# Study guide: how changes to a nanobody alter its predicted fit to a dehydrogenase-domain protein

The target is a glucose/sorbosone dehydrogenase domain-containing protein from Pseudomonadota. The binder is a nanobody, a single antibody domain that usually meets its target through three loops, CDR1, CDR2 and CDR3. Residues in both chains are numbered sequentially along the sequences shown. Every structure and every binding outcome here is computed from a model, not measured.

Target sequence: MTTATDSKQTISDLNNLIEIDVATGATREFASGLRNPVGLDWEPGTGALWAVVNERDELGSDLVPDYLTSVRRGAFYGWPYSYYGQHVDTRVSRQKPELVARAVSPDFALGAHVAPLGLAFNNSTVAGFAEGAFVGLHGSWNRRPLNGYEVVFVPFTDGRPSGPIRVVLSGFVDAEGNARGRPVGVSLDGRGGLLVADDVGNSVWRVTTAHNLADSVPIMAEEQLNE

Starting nanobody: QVQLQESGGGSVQAGGSLRLSCVASGSIFRIIEMDWYRQAPGKQRELVAGIFGRGNIDYGDFVKGRFTISRDNAKNTVYLQMDSLKPEDTAVYYCAALAMLSINELKDYWGHGTQVTVSS

The two are predicted to dock like this:
């Protein structure tokens, strides 16, 4: 007998994740307190839902870490009252200390202002990378030096982050500090490659091993992206 | 600029009822939370009820089931139905909102307050 979860989908709703029963259209909150969760994917070994989350600005160049986290049904991740777990944001005048005490700490800090948009788990198809997650980092606008502007890999062991970030695709910022591309979405192509959407560069990149952008050839013409 | 406008205050006898309303207007991207607070003379402002997220509700301990908060998201309006009123409920009642003006801008807003007076 199929369960209710067979008919359900989870989508980002700016500050939470909601679950939709596609048969009925009914919605309910899956998780909350996630400031701008964007990329979602399921970890292939455990089936757990993971998200990349863009945190708040204007607490300085080193706060607040954007993050990658597993998402548990019914969990609260702190926004707007706290960040990265239970670190209180004192700029919010209506404090919720009992709610903040229940805030879940994220699993993996990606860095402040890196703006993660894309998330794709490697399901053993991109051979240069083991178990883990590819993350598209759209990049900072509000710090120096600029942060992000890369595709990175977060290694996993037994369904959990297990080591430092590896750079997968770089070169989106030139020697003068100007962005010539910004990663957005990432997905596996099922043929041993990772596809990377690049909104500023109006391109799609295909990556099989770690590369600087200058060493790669986009697979989609700029004219087709501008349509 | 967000503005909050309370209405529905007034005077009632103990045991009576009032329904407060608060309308949020202005350039609002999203309302995160809408609350009612109250402040009696010489006392600190205290939470009466708040509604946030997808309908999570907090009530102050003194409410004890006598008040009900509800929301009309289409009208950016929050309501407070106050039943079984006691003289101790006499206070200025303030609407408050935690609102996004844009994806990056989150601010607190307060109404001017509406007087509720419960005579014995």
């Amino acid at each position: 007998m199929t369960t209710a979860t067979d008919s359900k989908q989870t989508i980002s709703d700016l500050n939470n994740l909601i679950e939709i029963d596609v048969a009925t259209g009914a919605t309910r909150e899956f998780a909350s307190g996630l400031r701008n969760p964007v990329g979602l994917d399921w970890e292939p070994g455990t089936g757990a839902l993971w998200a990349v989350v863009n945190e708040r600005d204007e607490l300085g160049s080193d706060l607040v870490p954007d993050y990658l986290t597993s998402v548990r049904r019914g969990a609260f991740y702190g926004w707007p009252y706290s960040y990265y777990g239970q670190h209180v944001d004192t700029r919010v005048s209506r404090q919720k200390p009992e709610l903040v005490a229940r805030a879940v700490s994220p699993d993996f800090a990606l860095g402040a202002h890196v703006a993660p948009l894309g998330l794709a788990f490697n399901n053993s198809t991109v051979a240069g990378f083991a178990e883990g997650a590819f993350v598209g980092l759209h990049g900072s606008w509000n710090r120096r030096p600029l942060n992000g502007y890369e595709v990175v890999f977060v290694p996993f062991t037994d369904g959990r982050p297990s080591g430092p970030i590896r750079v997968v695709l770089s070169g989106f910022v030139d020697a003068e500090g100007n962005a010539r591309g910004r990663p957005v979405g990432v997905s596996l192509d099922g043929r041993g490659g990772l596809l990377v959407a690049d909104d500023v560069g109006n391109s799609v990149w295909r990556v099989t091993t770690a590369h600087n952008l200058a060493d790669s050839v986009p697979i989609m013409a700029e004219e087709q992206l501008n349509e | 600029q967000v503005q909050l406008q309370e209405s529905g205050g007034g005077s009632v006898q103990a045991g009576g009822s009032l329904r407060l309303s608060c309308v949020a207007s202005g350039s609002i991207f999203r309302i995160i939370e809408m609350d009612w607070y109250r402040q009696a003379p010489g006392k600190q402002r205290e939470l009466v009820a708040g509604i946030f997220g997808r309908g999570n509700i907090d009530y102050g301990d003194f409410v004890k089931g006598r008040f009900t908060i509800s929301r009309d998201n289409a009208k950016n309006t929050v309501y407070l139905q106050m039943d079984s009123l006691k003289p101790e409920d006499t206070a200025v009642y303030y609407c408050a909102a935690l609102a996004m003006l844009s994806i990056n801008e989150l601010k607190d807003y307060w109404g001017h307050g509406t007087q509720v007076t419960v005579s014995s």

How does the starting design sit on the target? The model gives no placement that can be trusted, so its contacts cannot be read. Each trial below is made on the reference, meaning the best design so far, and is compared with it.

1. What happens when K107G swaps a long, positively charged side chain near the end of CDR3 for no side chain at all? The change is predicted to be neutral, so the starting design stays the reference. Neither version has a reliable placement, so the contacts cannot say what Lys107 did or why losing it matters so little.

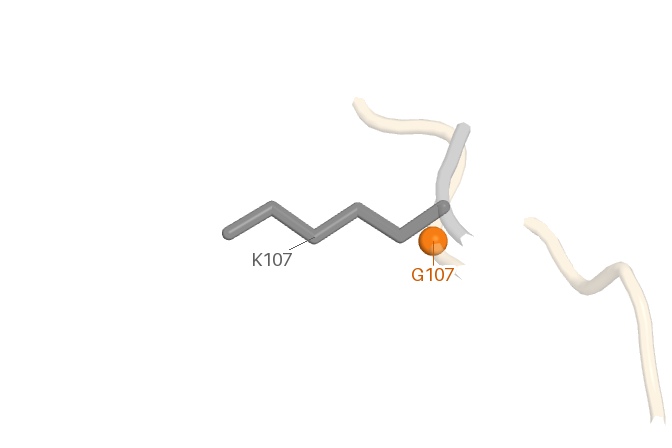
Close-up of K107G, with the old side chain in gray and the new one in orange; target residues are blue in these views, but none is close enough to be drawn here. Here and below, any dashes link polar atoms that lie close in one sampled model; the text goes by what most predictions agree on, which may be fewer bonds.

2. In CDR1, what does F29L do, replacing an aromatic side chain with a smaller, branched one? It ranks better by the model, and Leu29 is carried forward. Phe29 has no dependable placement to compare, and Leu29 makes no lasting contact with the target in this model. The contacts therefore leave the gain unexplained.

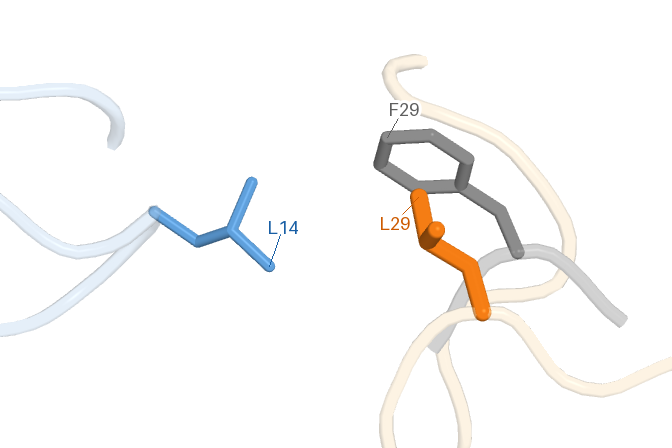
Close-up of F29L, with the target's Leu14 drawn.

3. R30I/L106F changes one residue in CDR1 and one in CDR3. How does the pair fare? It is predicted to impair binding severely, and the reference is unchanged. In the reference, the binder's Arg30 forms a salt bridge with the target's Asp13, hydrogen-bonds to that residue's backbone and to Asn15, and lies against Leu14. Leu106 rests on Trp79 and Pro80. The variant has no trustworthy placement. Isoleucine cannot replace Arg30's charge, which probably hurts, but the share due to L106F is unknown.

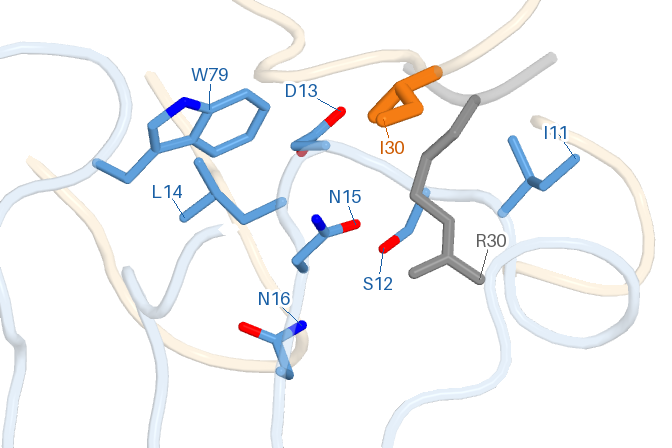
Close-up of R30I, with the target's Ile11, Ser12, Asp13, Leu14, Asn15, Asn16 and Trp79 drawn.

4. What if CDR1 loses an acid and CDR3 gains a polar side chain, through E33L/L98Q? The model ranks the pair far worse, so neither change is kept. Glu33 had hydrogen-bonded to the target's Tyr81 and paired with Lys96, while Leu98 sat against Tyr81. With no reliable pose for the variant, the new contacts are unknown. The pair puts a charged contact and an apolar one at risk together, and this trial cannot separate them.

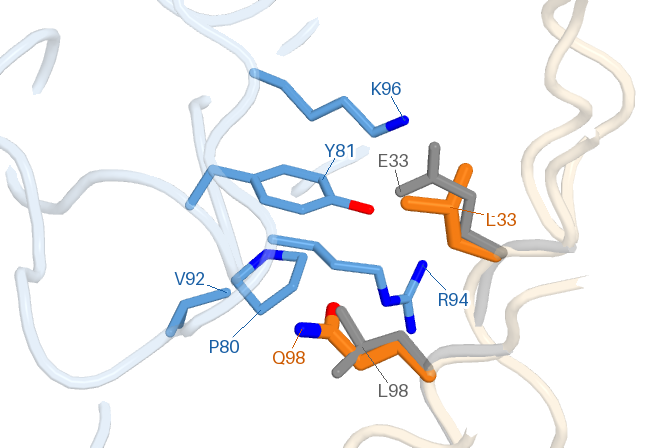
Close-up of E33L/L98Q, laid onto the earlier design's pose, with the target's Pro80, Tyr81, Val92, Arg94 and Lys96 drawn.

5. F52V/I103L trims an aromatic side chain in CDR2 and reshapes an apolar one in CDR3. Does it help? By a large margin, the pair is predicted to be beneficial, and both changes enter the reference. Phe52 had touched the target's Phe76 and Leu99; Val52 instead meets Tyr81, Lys96 and Leu99. At position 103, a marginal contact with Arg35 gives way to packing against Asn36, and the binder's Asn56 now reaches Leu99. Perhaps the smaller valine allows a closer fit, though the two changes are not tested apart.

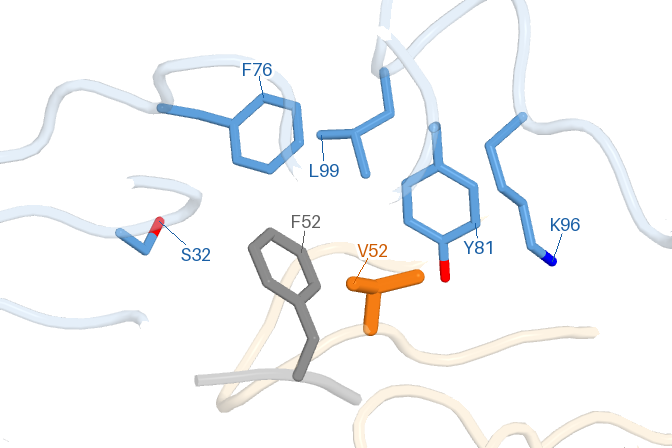
Close-up of F52V, with the target's Ser32, Phe76, Tyr81, Lys96 and Leu99 drawn.

6. Would a branched apolar side chain in CDR1 behave differently beside the same CDR3 change, as E33I/L98Q? The model says the pair is far less likely to bind, and the reference stands. Glu33 now pairs with both Arg94 and Lys96 of the target, as well as bonding to Tyr81, and Leu98 still packs on Tyr81. The variant again has no dependable placement. Since L98Q is common to this pair and the earlier one, it may be the costly part, but it is never tried alone.

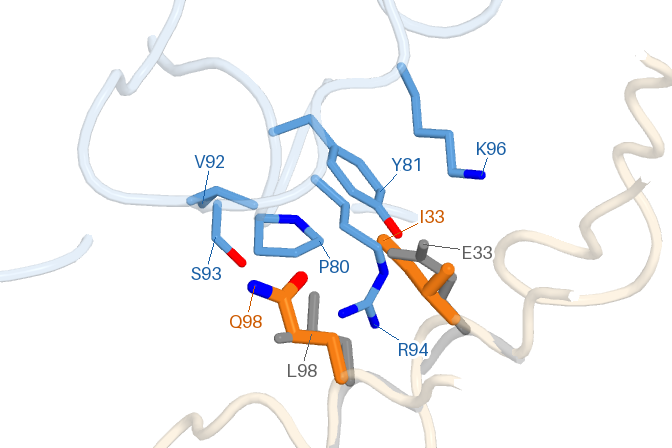
Close-up of E33I/L98Q, laid onto the earlier design's pose, with the target's Pro80, Tyr81, Val92, Ser93, Arg94 and Lys96 drawn.

7. What does L103T/L106F do to two apolar positions in CDR3? Its predicted effect is strongly deleterious, and both leucines remain. Leu103 had packed on the target's Asn36, and Leu106 on Trp79 and Pro80; the variant's pose is too uncertain to show what replaces them. L106F has now appeared in two poor pairs, so the bulkier ring may suit this spot badly, but each time it had a partner.

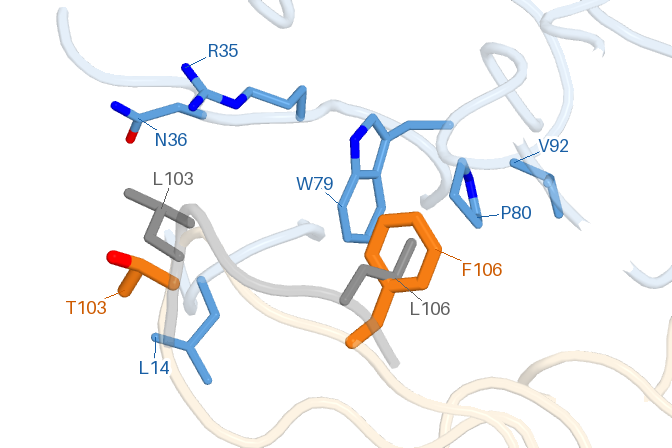
Close-up of L103T/L106F, with the target's Leu14, Arg35, Asn36, Trp79, Pro80 and Val92 drawn.

8. E33A/N104S shortens one side chain in CDR1 and one in CDR3. What follows? The pair is predicted to be neutral, and the reference is kept. Ala33 loses the ion pairs with the target's Arg94 and Lys96, leaving a faint touch on Tyr81. Ser104 only grazes Arg35, where Asn104 had hydrogen-bonded. Leu103 does gain packing on Leu14, but whether that offsets the losses is unclear. Loss of Glu33's charge alone thus seems a poor explanation for the earlier failures at this position.

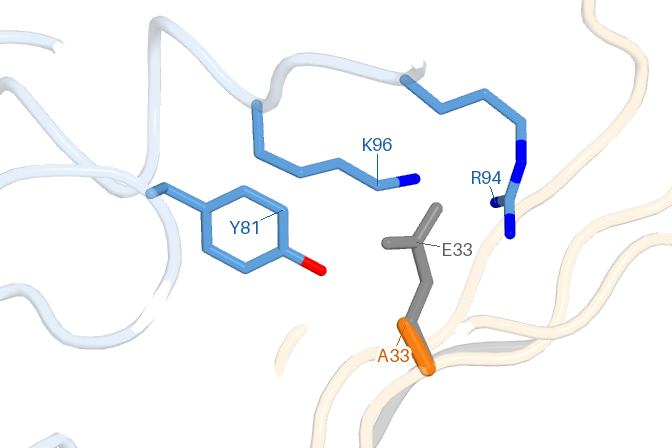
Close-up of E33A, with the target's Tyr81, Arg94 and Lys96 drawn.

9. At the start of CDR3, what does A97E do by adding a long acid? It ranks about level with the reference, which stays as it is. Ala97 had made a backbone hydrogen bond to the target's Arg94; Glu97 makes only slight contact with that residue. An acid near an arginine might be expected to help, yet the model shows no salt bridge between them.

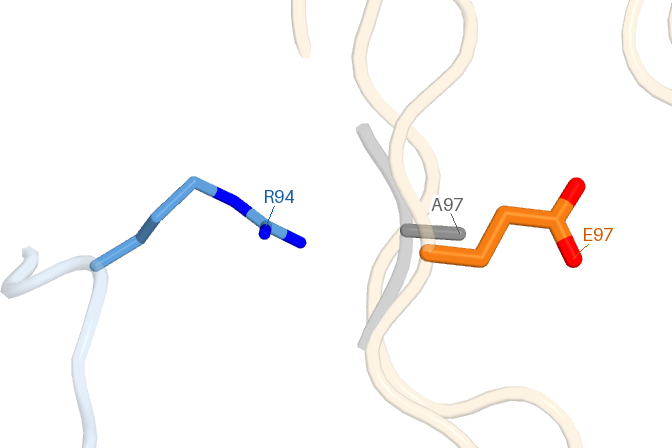
Close-up of A97E, with the target's Arg94 drawn.

10. How does R30F/D58Y fare, putting an aromatic ring in both CDR1 and CDR2? It ranks worse, and both original residues stay. Phe30 keeps only packing on the target's Asn15, losing Arg30's links to Asp13. Tyr58 still hydrogen-bonds to Lys96 but no longer forms a salt bridge with it. Arg54 gains hydrogen bonds to Thr27 and Glu29, while Asp35 loses its salt bridge with Lys96. The lost charge pairing plausibly outweighs the gains, though the two changes cannot be ranked.

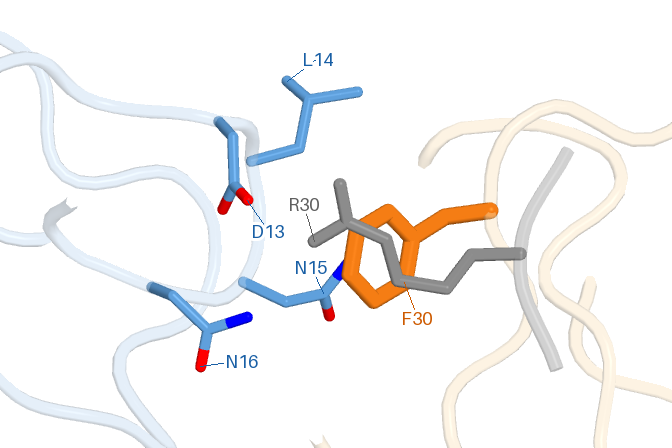
Close-up of R30F, with the target's Asp13, Leu14, Asn15 and Asn16 drawn.

11. D108N, late in CDR3, removes a charge while barely altering size. Does that matter? Yes: the single change is predicted to impair binding, and Asp108 is retained. Asn108 keeps the hydrogen bond to the target's Ser93 but loses the salt bridge with Arg94. Leu98 also loses its packing on Tyr81. The missing negative charge is the likeliest reason.

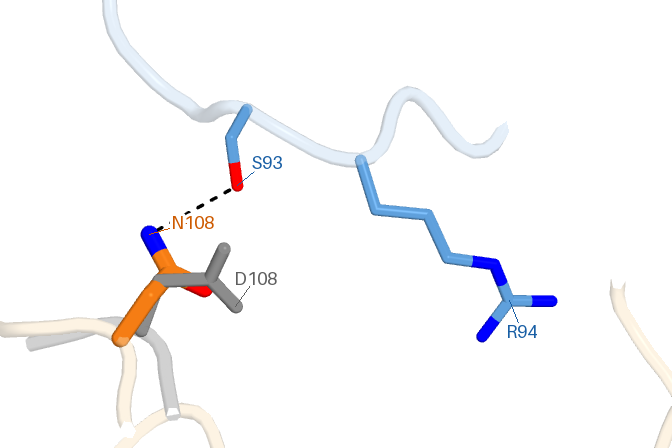
Close-up of D108N, with the target's Ser93 and Arg94 drawn.

12. What if CDR2 gains a slightly larger apolar side chain while CDR3 loses an acid, as V52L/D108Q? The model places the pair far below the reference, which is unchanged. Leu52 keeps Tyr81 but gives up Lys96 and Leu99. Gln108 keeps Ser93 but, like asparagine before it, cannot form the salt bridge with Arg94. That loss probably contributes; how much V52L adds is open.

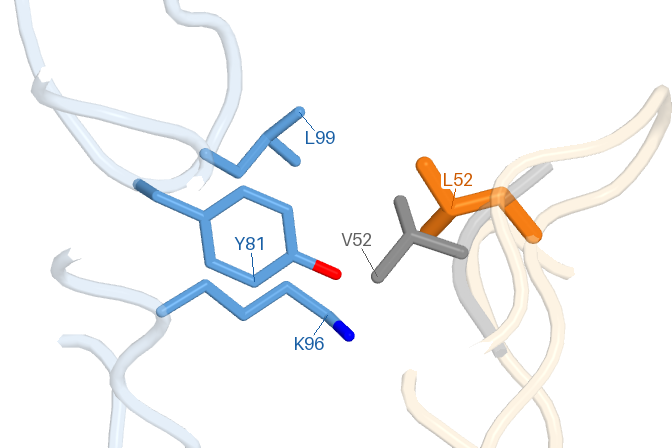
Close-up of V52L, with the target's Tyr81, Lys96 and Leu99 drawn.

13. R30K/N104D preserves a positive charge in CDR1 and introduces a negative one in CDR3. Where does it land? Close to the reference: the pair is predicted to be neutral and is not carried forward. Lys30 keeps the salt bridge and backbone hydrogen bond to Asp13, along with its contacts to Leu14 and Asn15. Asp104 pairs with the target's Arg35 but also sits near the like-charged Asp57. Retaining the charge at position 30 may be why this pair holds up.

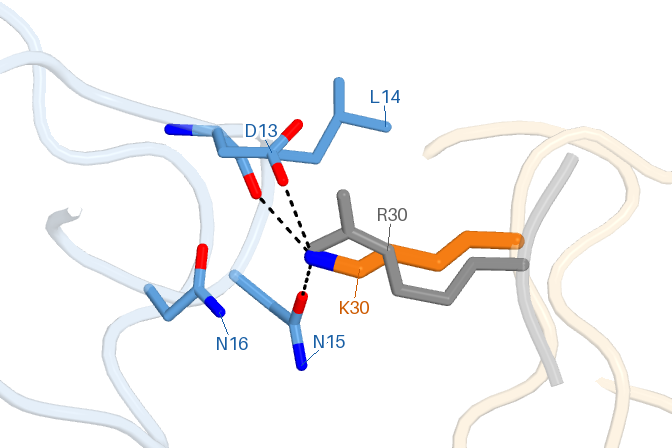
Close-up of R30K, with the target's Asp13, Leu14, Asn15 and Asn16 drawn.

14. In R54P/L106I, CDR2 receives a rigid proline and CDR3 a differently branched apolar residue. What is the result? The pair is less likely to bind, by the model, so the reference holds. Oddly, the direct contacts survive: Pro54 still packs on the target's Glu29, and Ile106 on Trp79 and Pro80. The losses lie elsewhere, including Glu33's salt bridge and Ala97's backbone hydrogen bond, both to Arg94. Which change causes them is not clear.

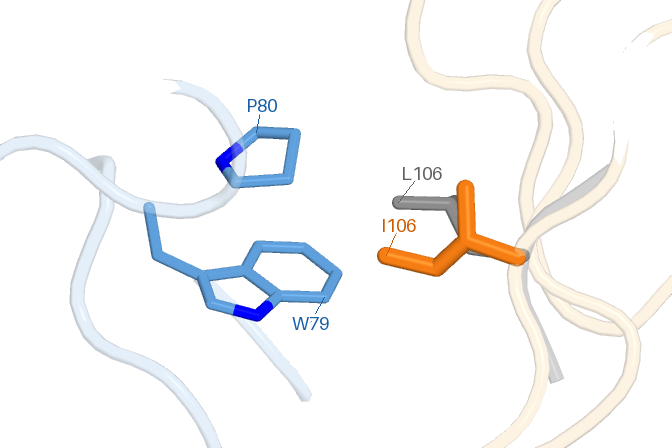
Close-up of L106I, with the target's Trp79 and Pro80 drawn.

15. Can a new acid in CDR2 accompany the loss of one in CDR3, as G50E/D108Q? The prediction is strongly deleterious, and neither change is kept. Glu50 does form salt bridges with the target's Arg94 and Lys96, but Gln108 loses its own with Arg94, and Asp35 and Asp58 lose theirs with Lys96. The new acid may simply compete with those already there.

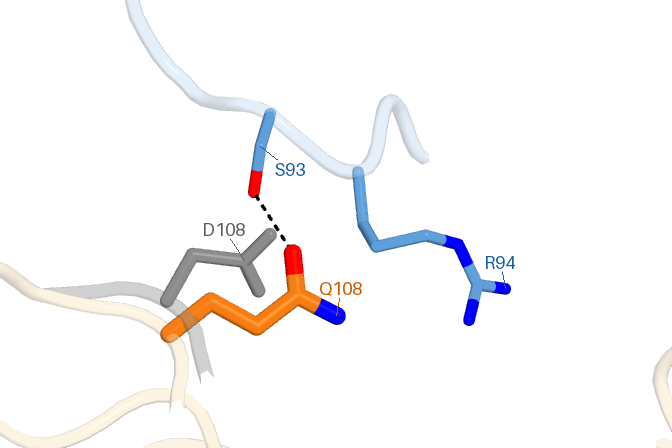
Close-up of D108Q, with the target's Ser93 and Arg94 drawn.

16. What do neighboring CDR2 changes R54W/G55S do together? They are predicted to improve binding, and both join the reference. Arg54 had packed only on the target's Glu29; Trp54 spreads over Ile18, Thr27, Arg28 and Glu29, and its backbone hydrogen-bonds to Glu29. Ser55 bonds to Glu29 through both backbone and side chain, where Gly55 had no lasting contact. The broad aromatic surface and added polar group plausibly help, but their shares are unknown.

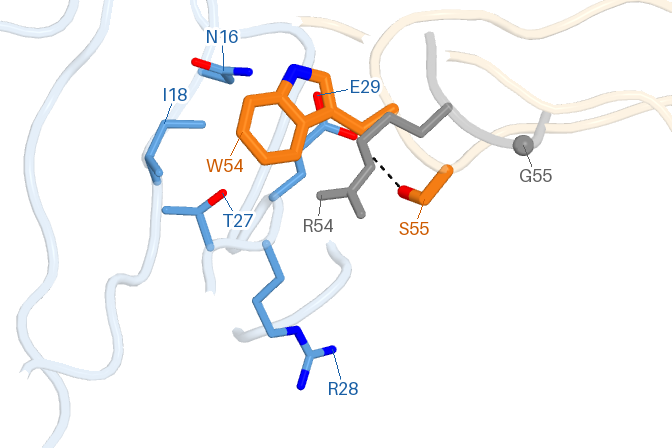
Close-up of R54W/G55S, with the target's Asn16, Ile18, Thr27, Arg28 and Glu29 drawn.

17. How does E33D/W54G compare, with a shorter acid in CDR1 and no side chain at position 54? It ranks about the same, so the reference is retained. Asp33 keeps its hydrogen bond to the target's Tyr81 and its salt bridge with Arg94, but loses the one with Lys96. Gly54 loses all of Trp54's contacts. The contacts do not explain why so little changes, and the result cautions against treating Trp54 as essential.

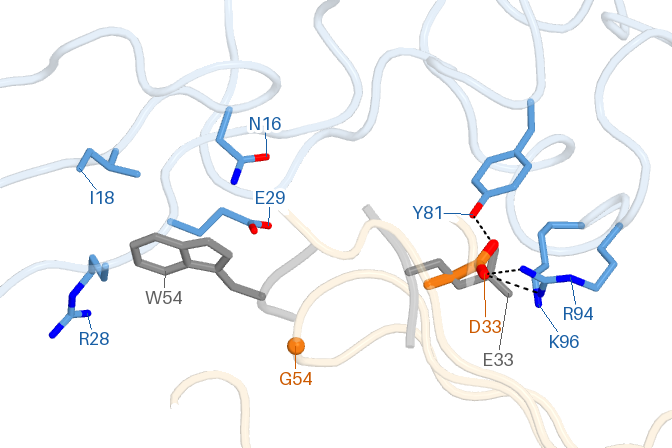
Close-up of E33D/W54G, with the target's Asn16, Ile18, Arg28, Glu29, Tyr81, Arg94 and Lys96 drawn.

The overall best is therefore the design carrying F29L, F52V, I103L, R54W and G55S. It is predicted to rank far better than the start, with a confidently modeled interface.

Final nanobody: QVQLQESGGGSVQAGGSLRLSCVASGSILRIIEMDWYRQAPGKQRELVAGIVGWSNIDYGDFVKGRFTISRDNAKNTVYLQMDSLKPEDTAVYYCAALAMLSLNELKDYWGHGTQVTVSS

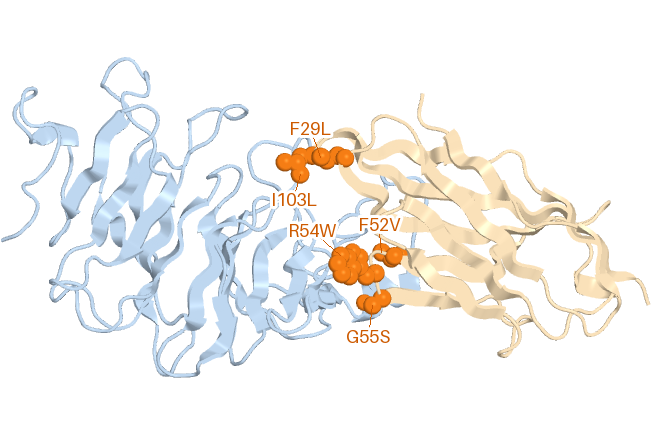
The whole final complex, with the target in pale blue, the binder in pale orange, and the side chains that differ from the start as orange spheres.

What does this target want from a binder? The predictions favor charges that match its own. A positive side chain at binder position 30 suits Asp13: lysine is tolerated there, while both uncharged replacements sit in poorer pairs. An acid at 108 suits Arg94, and this is the firmest lesson, because D108N does harm alone and both pairs with D108Q do badly. Asp35 and Asp58 also face the basic patch of Arg94 and Lys96, but adding another acid at 50 is not favored in the one pair that tries it.

Between these charges, the model favors compact apolar side chains: valine at 52 against Tyr81 and Leu99, and leucine at 98 and 106 against Tyr81, Trp79 and Pro80. Glutamine at 98 and phenylalanine at 106 are best avoided, though neither is tested alone. In CDR2, tryptophan at 54 with serine at 55 covers the strand residues around Glu29, a useful but perhaps not essential addition. Positions 33, 97 and 104 tolerate some changes, so a contact seen in the model is not always one that the predicted binding depends on.